Interviewer: The target is a GAF domain-containing protein from Methylobacterium.

Target sequence: MDRSQVKLEEAHHRLLRVRSLDELVIVLRETARQIAGSDGIAVVLRDGAFCRYVAEDAVGPLWRGQRFPLEACISGWAMLNRQPAVVPDIERDPRVPAWAYKAASMRSLVMVPIGAPVPVAALGSYWCTFVEPDPDTVQRLQALADMATAALTRLHFAVA

Starting binder: MSLADEFIEFLREEKRKAPPEDREWFDFLINIAKTLKKRGRYDVLAEYIPWVIREIRRRARRR

The two are predicted to dock like this:
């Protein structure tokens, strides 16, 4: 039994029971890093024209509490384009403002949007070394994002 | 002088006053303002400015 798969199943069961956006964010913060096997994760909420970095779990500080325009961050790109970004080398991907990642020493990332049909959140996973995220890792992150999307849809009809 | 040019100059002045550990953060903000200017997104910039000012004040109080 794979530890990342066990954690993905834990996240699924917890996401079925969340009663608020805050609880959803907590589930992601507590489970996503182990699911990805990464050096850090960040949870991002869309707020109008901005990304709000609201939670993180990483080897060192990231951007929690900060706010960036959608056009200035990879999480905004993923939400606006409604598709994941898989970035094996942050310094070689023109979508990524490399200056934002130097202080955190992050070299690669996966950013998956959350929410349908229009994403309202994103989950980022980051590695400090030159690790190309493999297809299984991307699939687990996409599965987690799909479960979070289903939870958001359920919450929307409950609190509209 | 545009709103963006005024804000960039404000950020450069605040950077000069800031301790060394905050100066890279001001460079992030300057680059964001330049990006918004280049794309003509003055509406987004105007919305961002109040938050940036509050965050500058918050960081100053934590020292």
């Amino acid at each position: 039994m794979d530890r990342s798969q066990v954690k993905l199943e834990e996240a699924h069961h917890r996401l079925l029971r969340v009663r608020s956006l805050d609880e959803l964010v907590i589930v992601l913060r507590e489970t996503a890093r182990q699911i990805a096997g990464s050096d850090g994760i960040a949870v991002v909420l869309r707020d109008g024209a901005f990304c709000r970095y609201v939670a993180e779990d990483a080897v060192g500080p990231l951007w929690r509490g900060q706010r960036f325009p959608l056009e200035a961050c990879i999480s905004g790109w993923a939400m606006l384009n409604r598709q994941p970004a898989v970035v094996p080398d942050i310094e070689r991907d023109p979508r990524v403002p490399a200056w934002a990642y130097k202080a955190a020493s992050m070299r690669s990332l996966v950013m998956v949007p959350i929410g349908a049909p229009v994403p309202v959140a994103a989950l980022g996973s980051y590695w400090c070394t030159f690790v190309e995220p493999d297809p299984d890792t991307v699939q687990r992150l996409q599965a987690l994002a799909d479960m979070a999307t289903a939870a958001l849809t359920r919450l929307h009809f409950a609190v509209a | 002088m545009s709103l963006a040019d005024e804000f960039i100059e404000f950020l450069r002045e605040e950077k000069r006053k800031a301790p060394p550990e905050d100066r890279e953060w001001f460079d992030f903000l300057i680059n964001i303002a330049k990006t918004l200017k280049k794309r003509g997104r003055y509406d987004v910039l105007a919305e961002y400015i109040p938050w940036v000012i509050r965050e500058i004040r918050r960081r100053a109080r934590r020292r």

Designer: The structures, and the effect of every sequence change, are computed predictions rather than measurements.

Interviewer: What does F28R, in the binder's second helix, do?

Designer: Its predicted effect is strongly negative. F28 rests against target W99 and A100, and with arginine the binder has no reliable placement. A long, charged side chain probably suits this nonpolar patch poorly. The starting binder remains the parent sequence.

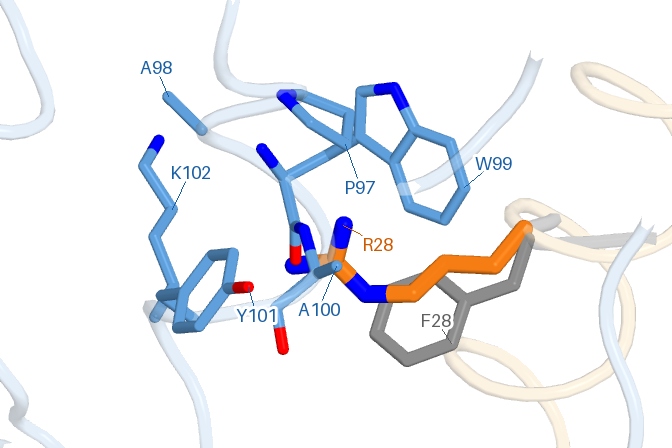
F28R overlaid on the parent pose near target W99 and A100, with the old side chain gray, the new one orange and target residues blue. In every panel, a dashed line is a polar contact in that particular model; a bond that most other predictions lack is treated as absent in the text.

Interviewer: And N31Y with T35V, on the same helix?

Designer: The predicted effect is positive, so this variant becomes the parent sequence. N31 meets target W99, whereas Y31 also reaches P97. Binder T35 has no lasting contact, and V35 grazes target E71 and A72. An aromatic ring plausibly suits proline and tryptophan, though either replacement could be responsible.

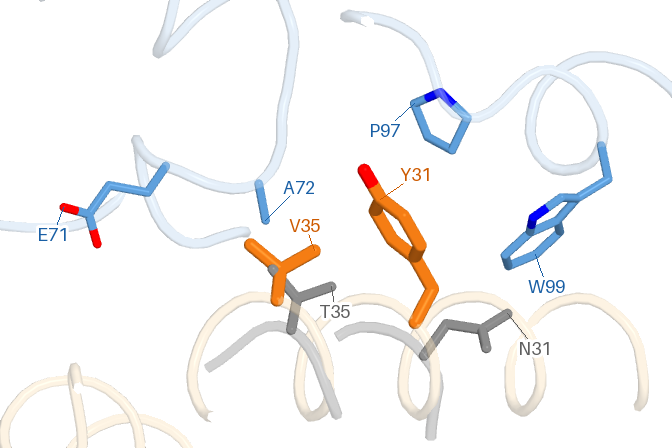
N31Y and T35V with target E71, A72, P97 and W99.

Interviewer: What about E47R and Y48F in helix 3?

Designer: Strongly negative in the prediction, with no dependable docking. In the parent, both residues touch target F50, and Y48 also lies against target R67, F68 and P69, hydrogen bonding to the R67 backbone. Phenylalanine lacks the hydroxyl for that bond, but the charge reversal at 47 may also matter.

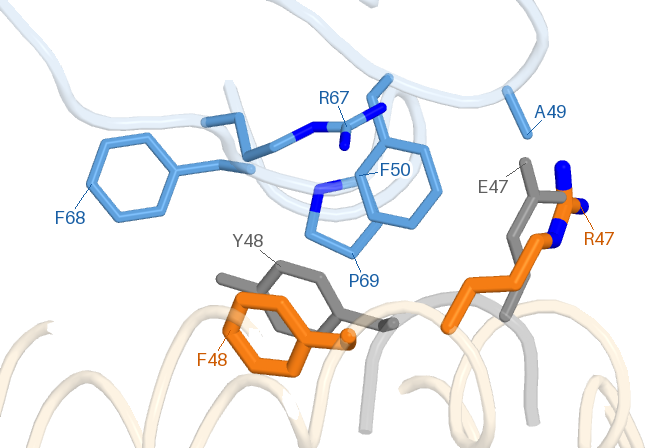
E47R and Y48F with target F50, R67, F68 and P69.

Interviewer: How do E24D and F28G fare in helix 2?

Designer: They have a positive predicted effect, and both are carried forward. F28 now contacts target F68, P97, W99 and A100, while glycine only skims W99. Shortening binder residue 24 keeps a faint contact with target W99 and drops one with A103. These losses don't explain the gain, though removing the ring might let neighbours settle closer.

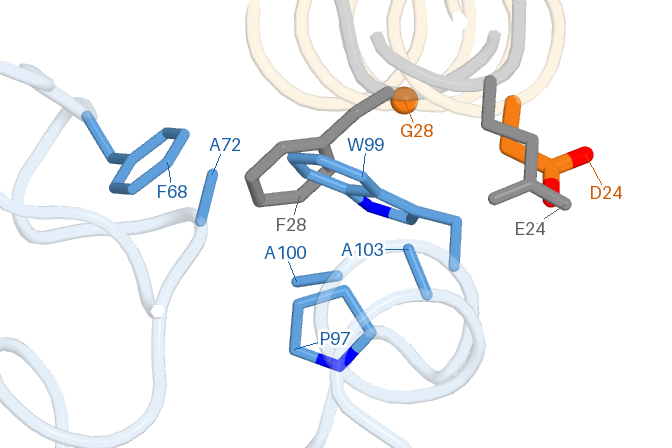
E24D and F28G with target F68, P97, W99, A100 and A103.

Interviewer: Suppose D24E restores that glutamate, alongside E47Y.

Designer: The predicted effect is sharply negative. Binder D24 brushes target W99 and E47 leans on target F50, but the variant's placement is uncertain. Earlier parents dock with E24, which casts suspicion on the bulky tyrosine, although those parents also have F28.

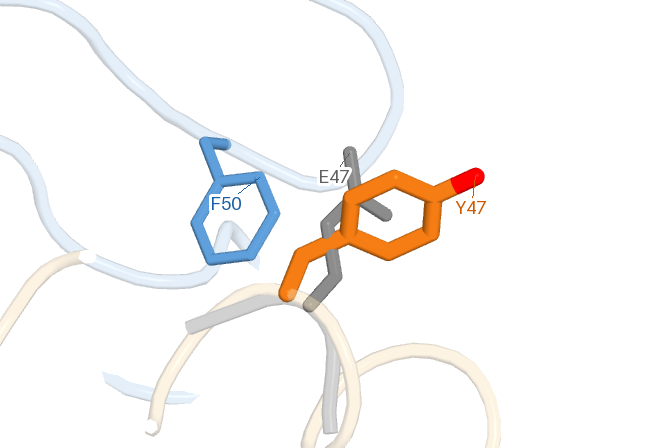
E47Y overlaid on the parent pose beside target F50.

Interviewer: What comes of W25Y with R39Q, both in helix 2?

Designer: A large negative predicted effect, leaving no trustworthy arrangement. Binder W25 hydrogen bonds to target Q66, and R39 sits against target E71. Tyrosine changes the ring's size and donor position, while glutamine removes a positive charge beside an acid. Either could hurt.

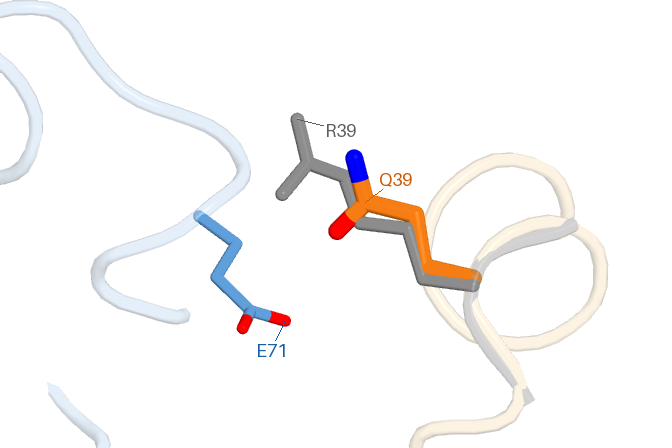
R39Q overlaid on the parent pose beside target E71.

Interviewer: And L29Y alone, in that helix?

Designer: Here the predicted effect is positive, and Y29 joins the parent sequence. Leucine makes no consistent target contact, whereas tyrosine hydrogen bonds to target Q66. Binder W25 also settles against target Q66, F68 and W99. The benefit may come from the longer, polar-tipped side chain, its neighbour's improved fit, or both.

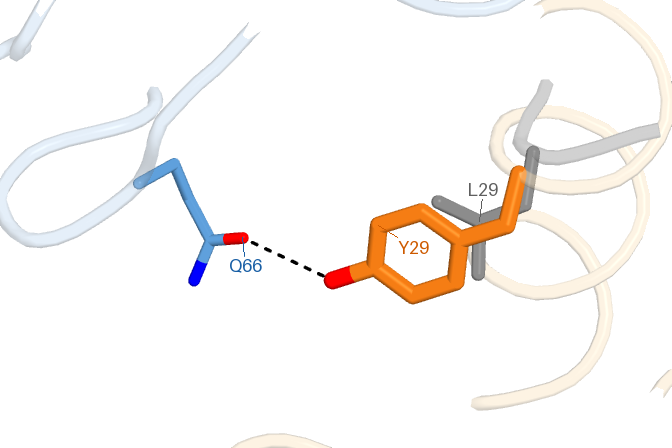
L29Y with target Q66.

Interviewer: What happens with V44S and R58W in helix 3?

Designer: The predicted effect is negative. V44 nestles against target A49, F50 and P69, while serine only grazes the first two. Binder residue 58 also loses a faint contact with target Q66. A small polar side chain probably covers the hydrophobic patch less well, but its share isn't isolated.

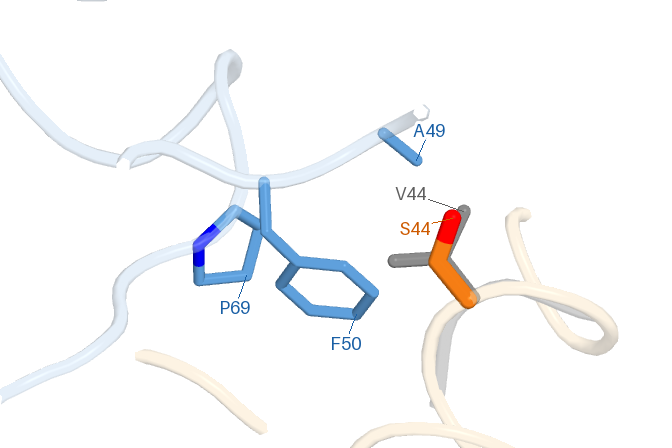
V44S with target A49, F50 and P69.

Interviewer: How about G28A with R39E?

Designer: That pair's predicted effect is strongly negative, and no clear binding mode emerges. Binder G28 lies just within reach of target W99, where a methyl group might crowd the fit. R39E puts an acid where arginine meets target E71, so repulsion is also plausible.

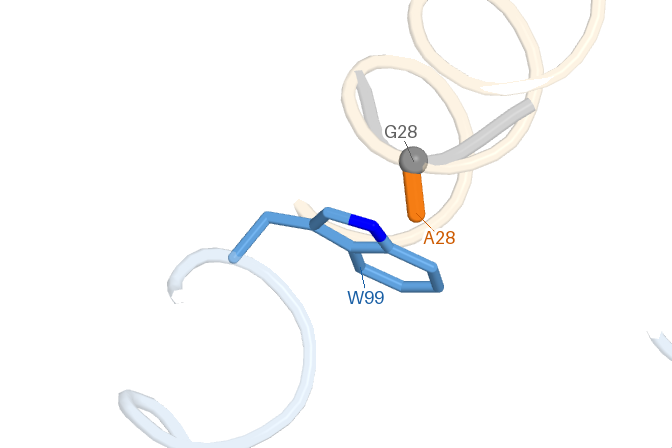
G28A overlaid on the parent pose beside target W99.

Interviewer: And D24N with R61A, near the end of helix 3?

Designer: The prediction shows a positive effect, and both enter the parent sequence. Where D24 merely brushes target W99, N24 hydrogen bonds to its backbone. An amide can donate a hydrogen bond, which a carboxylate cannot. Binder residue 61 has no persistent target contact either way, making N24 the likelier contributor.

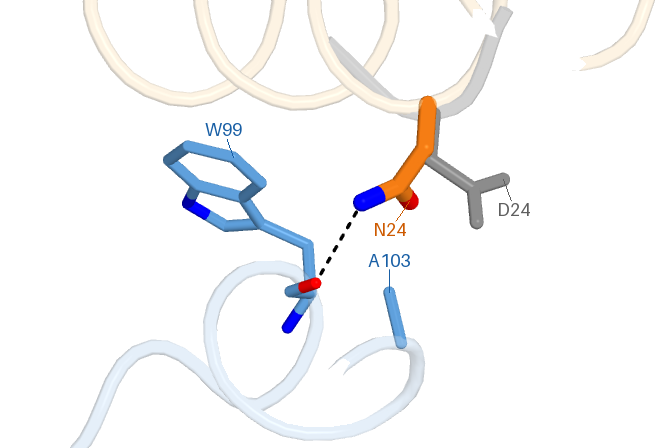
D24N with target W99 and A103.

Interviewer: What do K34R and R39K do in helix 2?

Designer: Their predicted effect is essentially neutral, so the parent sequence stays. Residue 34 remains off the interface, and K39 meets target E71 as arginine does. That suggests either positive side chain can serve there.

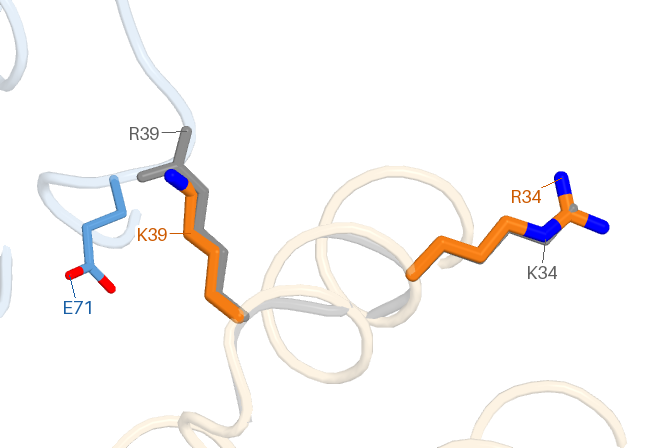
K34R and R39K with target E71.

Interviewer: And L36F with R39D, also in helix 2?

Designer: The predicted effect is heavily negative, and the binder cannot be placed with confidence. In the parent, L36 rests on target P69 and R39 on target E71. Phenylalanine may be too bulky for the first site, and aspartate may be repelled at the second.

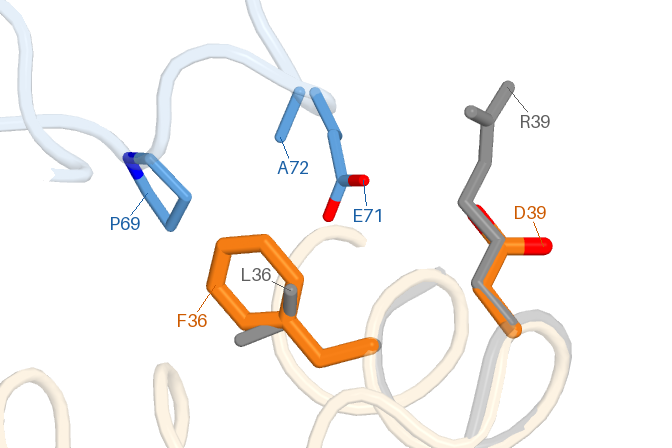
L36F and R39D overlaid on the parent pose near target P69, E71 and A72.

Interviewer: What about Y31H with Y48R?

Designer: This variant has a strongly negative predicted effect and docks differently. Y31 normally meets target P97 and W99, but H31 hydrogen bonds to target S105. Binder R48 leaves the tyrosine's site around target F50 and P69. It hydrogen bonds to the target's G37 backbone, touches its S38 and forms a salt bridge with its D39, close to the like charge of target R33. These new contacts apparently don't make up for the aromatic ones.

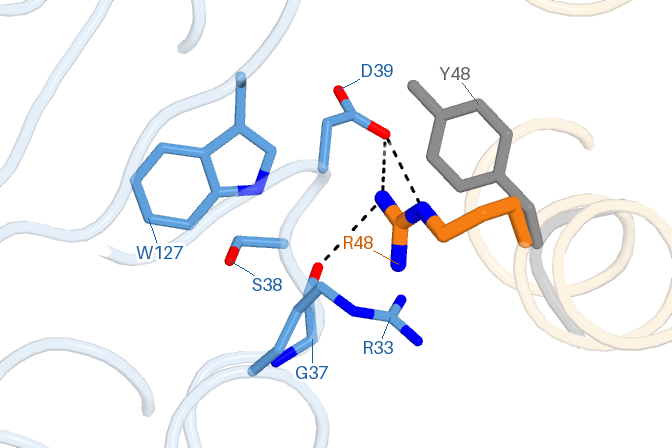
Y48R near target R33, G37, S38 and D39, with the parent overlaid on the variant's pose.

Interviewer: And if Y31H comes with R59E in helix 3?

Designer: Then the predicted effect is negative. The smaller H31 ring keeps target W99 but loses P97. Binder R59's hydrogen bond to target Q66 disappears, as does the one from binder E55. Both sites may contribute.

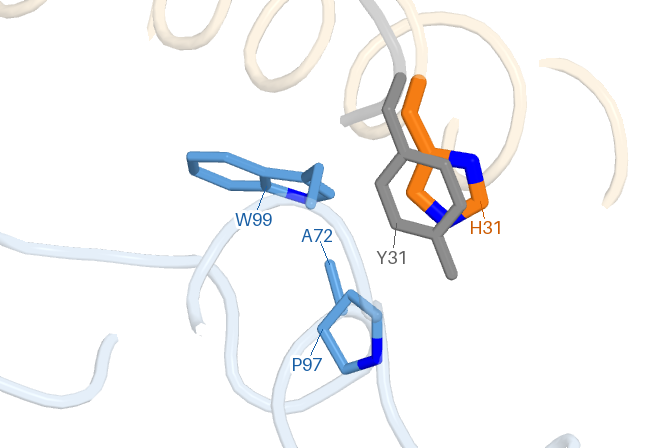
Y31H with target A72, P97 and W99.

Interviewer: What does N24E do by itself?

Designer: It has a negative predicted effect. The hydrogen bond to the target's W99 backbone gives way to glancing contacts with W99 and A103. This single replacement supports the idea that a short amide fits here better than a longer acid.

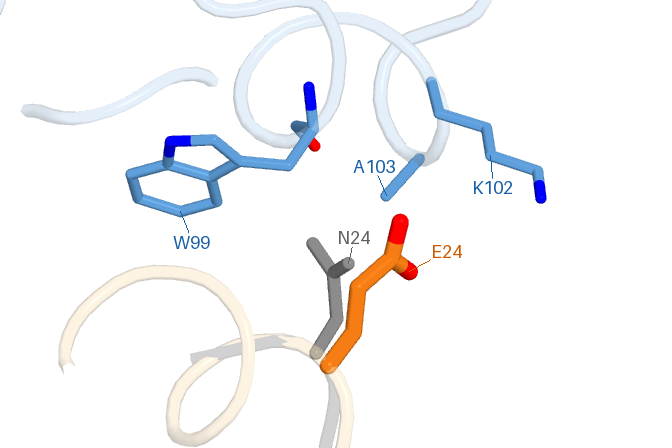
N24E with target W99, K102 and A103.

Interviewer: How do V35E and Y48L fare?

Designer: Their predicted effect is strongly negative. E35 loses valine's light contact with target E71 and A72. L48 retains only target F50, giving up R67, F68, P69 and the backbone hydrogen bond. Elsewhere, binder Y29 gains target F68 and bonds to the R67 backbone, while binder W25 trades its packing against Q66 and F68 for a Q66 hydrogen bond. Binder N24 loses its bond to target W99. The interface seems to rearrange without compensating.

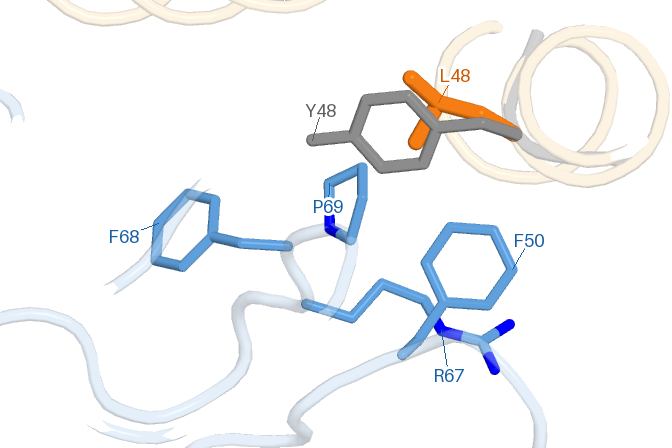
Y48L with target F50, R67, F68 and P69.

Interviewer: And N24E together with R59P?

Designer: The effect is predicted to be negative. E24 again loses the backbone bond and only skims target W99 and A103, while P59 loses arginine's bond to target Q66. Proline may also disturb helix 3, although N24E is unfavorable even alone.

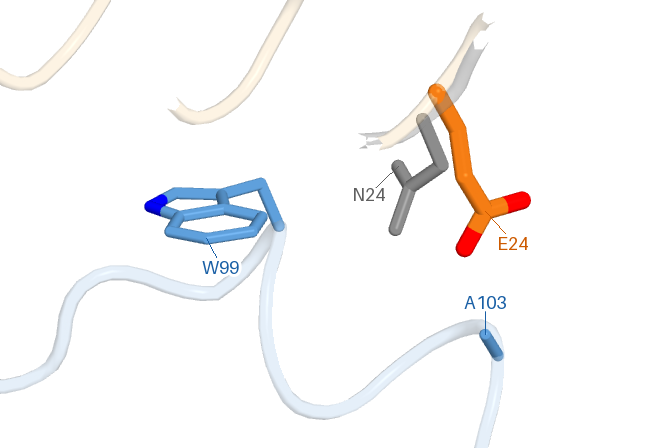
N24E with target W99 and A103.

Interviewer: What about L36G with E47M?

Designer: A large negative effect is predicted, with no convincing placement. Glycine removes the side chain that covers target P69 and may loosen helix 2. Methionine replaces the glutamate beside target F50, and the two contributions can't be separated.

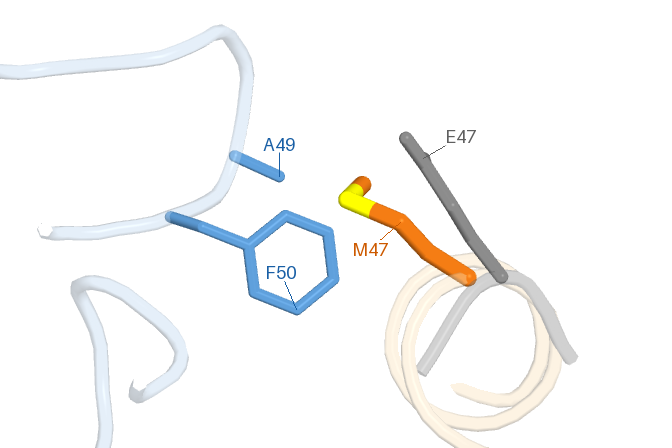
E47M overlaid on the parent pose near target A49 and F50.

Interviewer: And Y31G with L36G?

Designer: The predicted effect is strongly negative, and the docking is unresolved. The side chains meeting target P97, W99 and P69 are gone, and the added glycines probably destabilize the helix.

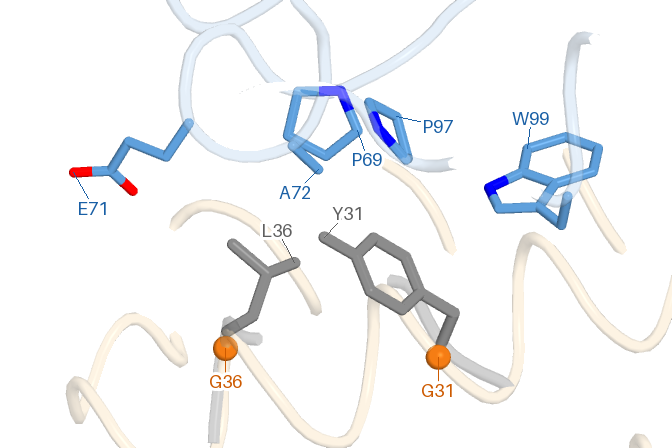
Y31G and L36G overlaid on the parent pose near target P69, P97 and W99.

Interviewer: Which design comes out best overall?

Designer: The one carrying E24N, F28G, L29Y, N31Y, T35V and R61A relative to the start. It is predicted to be far better than the starting binder, with a confidently modelled interface.

Final binder: MSLADEFIEFLREEKRKAPPEDRNWFDGYIYIAKVLKKRGRYDVLAEYIPWVIREIRRRAARR

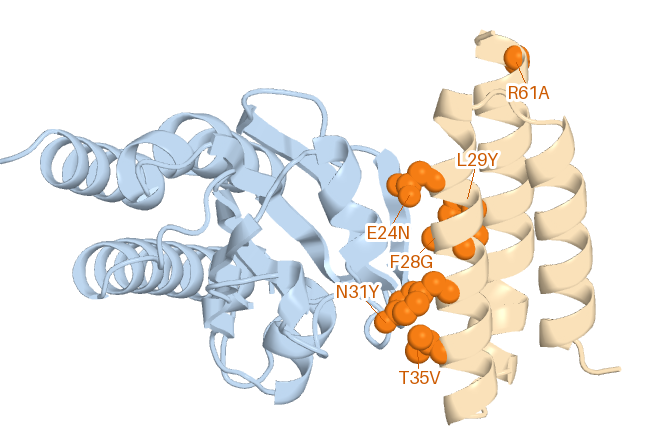
The final complex, with the target pale blue, the binder pale orange and side chains that differ from the start as orange spheres.

Interviewer: So what does this target want from a binder?

Designer: The predictions favor hydrophobic cover over two patches. Around target F50, F68 and P69, that means aliphatic binder residues I32, L36 and V44, plus Y48, which also bonds to the target's R67 backbone. Around target P97 and W99, it means the binder's aromatic Y31 and W25, with glycine at 28 and asparagine at 24 to reach the W99 backbone.

They also favor positive side chains at binder positions 39 and 41, beside target E71, and keeping binder E47 against target F50. Target Q66 takes ring contacts from binder W25 and W51 and hydrogen bonds from E55 and R59. Tyrosine at binder position 29 helps, though its own Q66 bond isn't among the final contacts.

The clearest things to avoid in the binder are arginine at 28 and glutamate at 24. Paired replacements argue, less directly, against acids at 39, smaller side chains at 31, 36 or 44, and replacing E47 or Y48.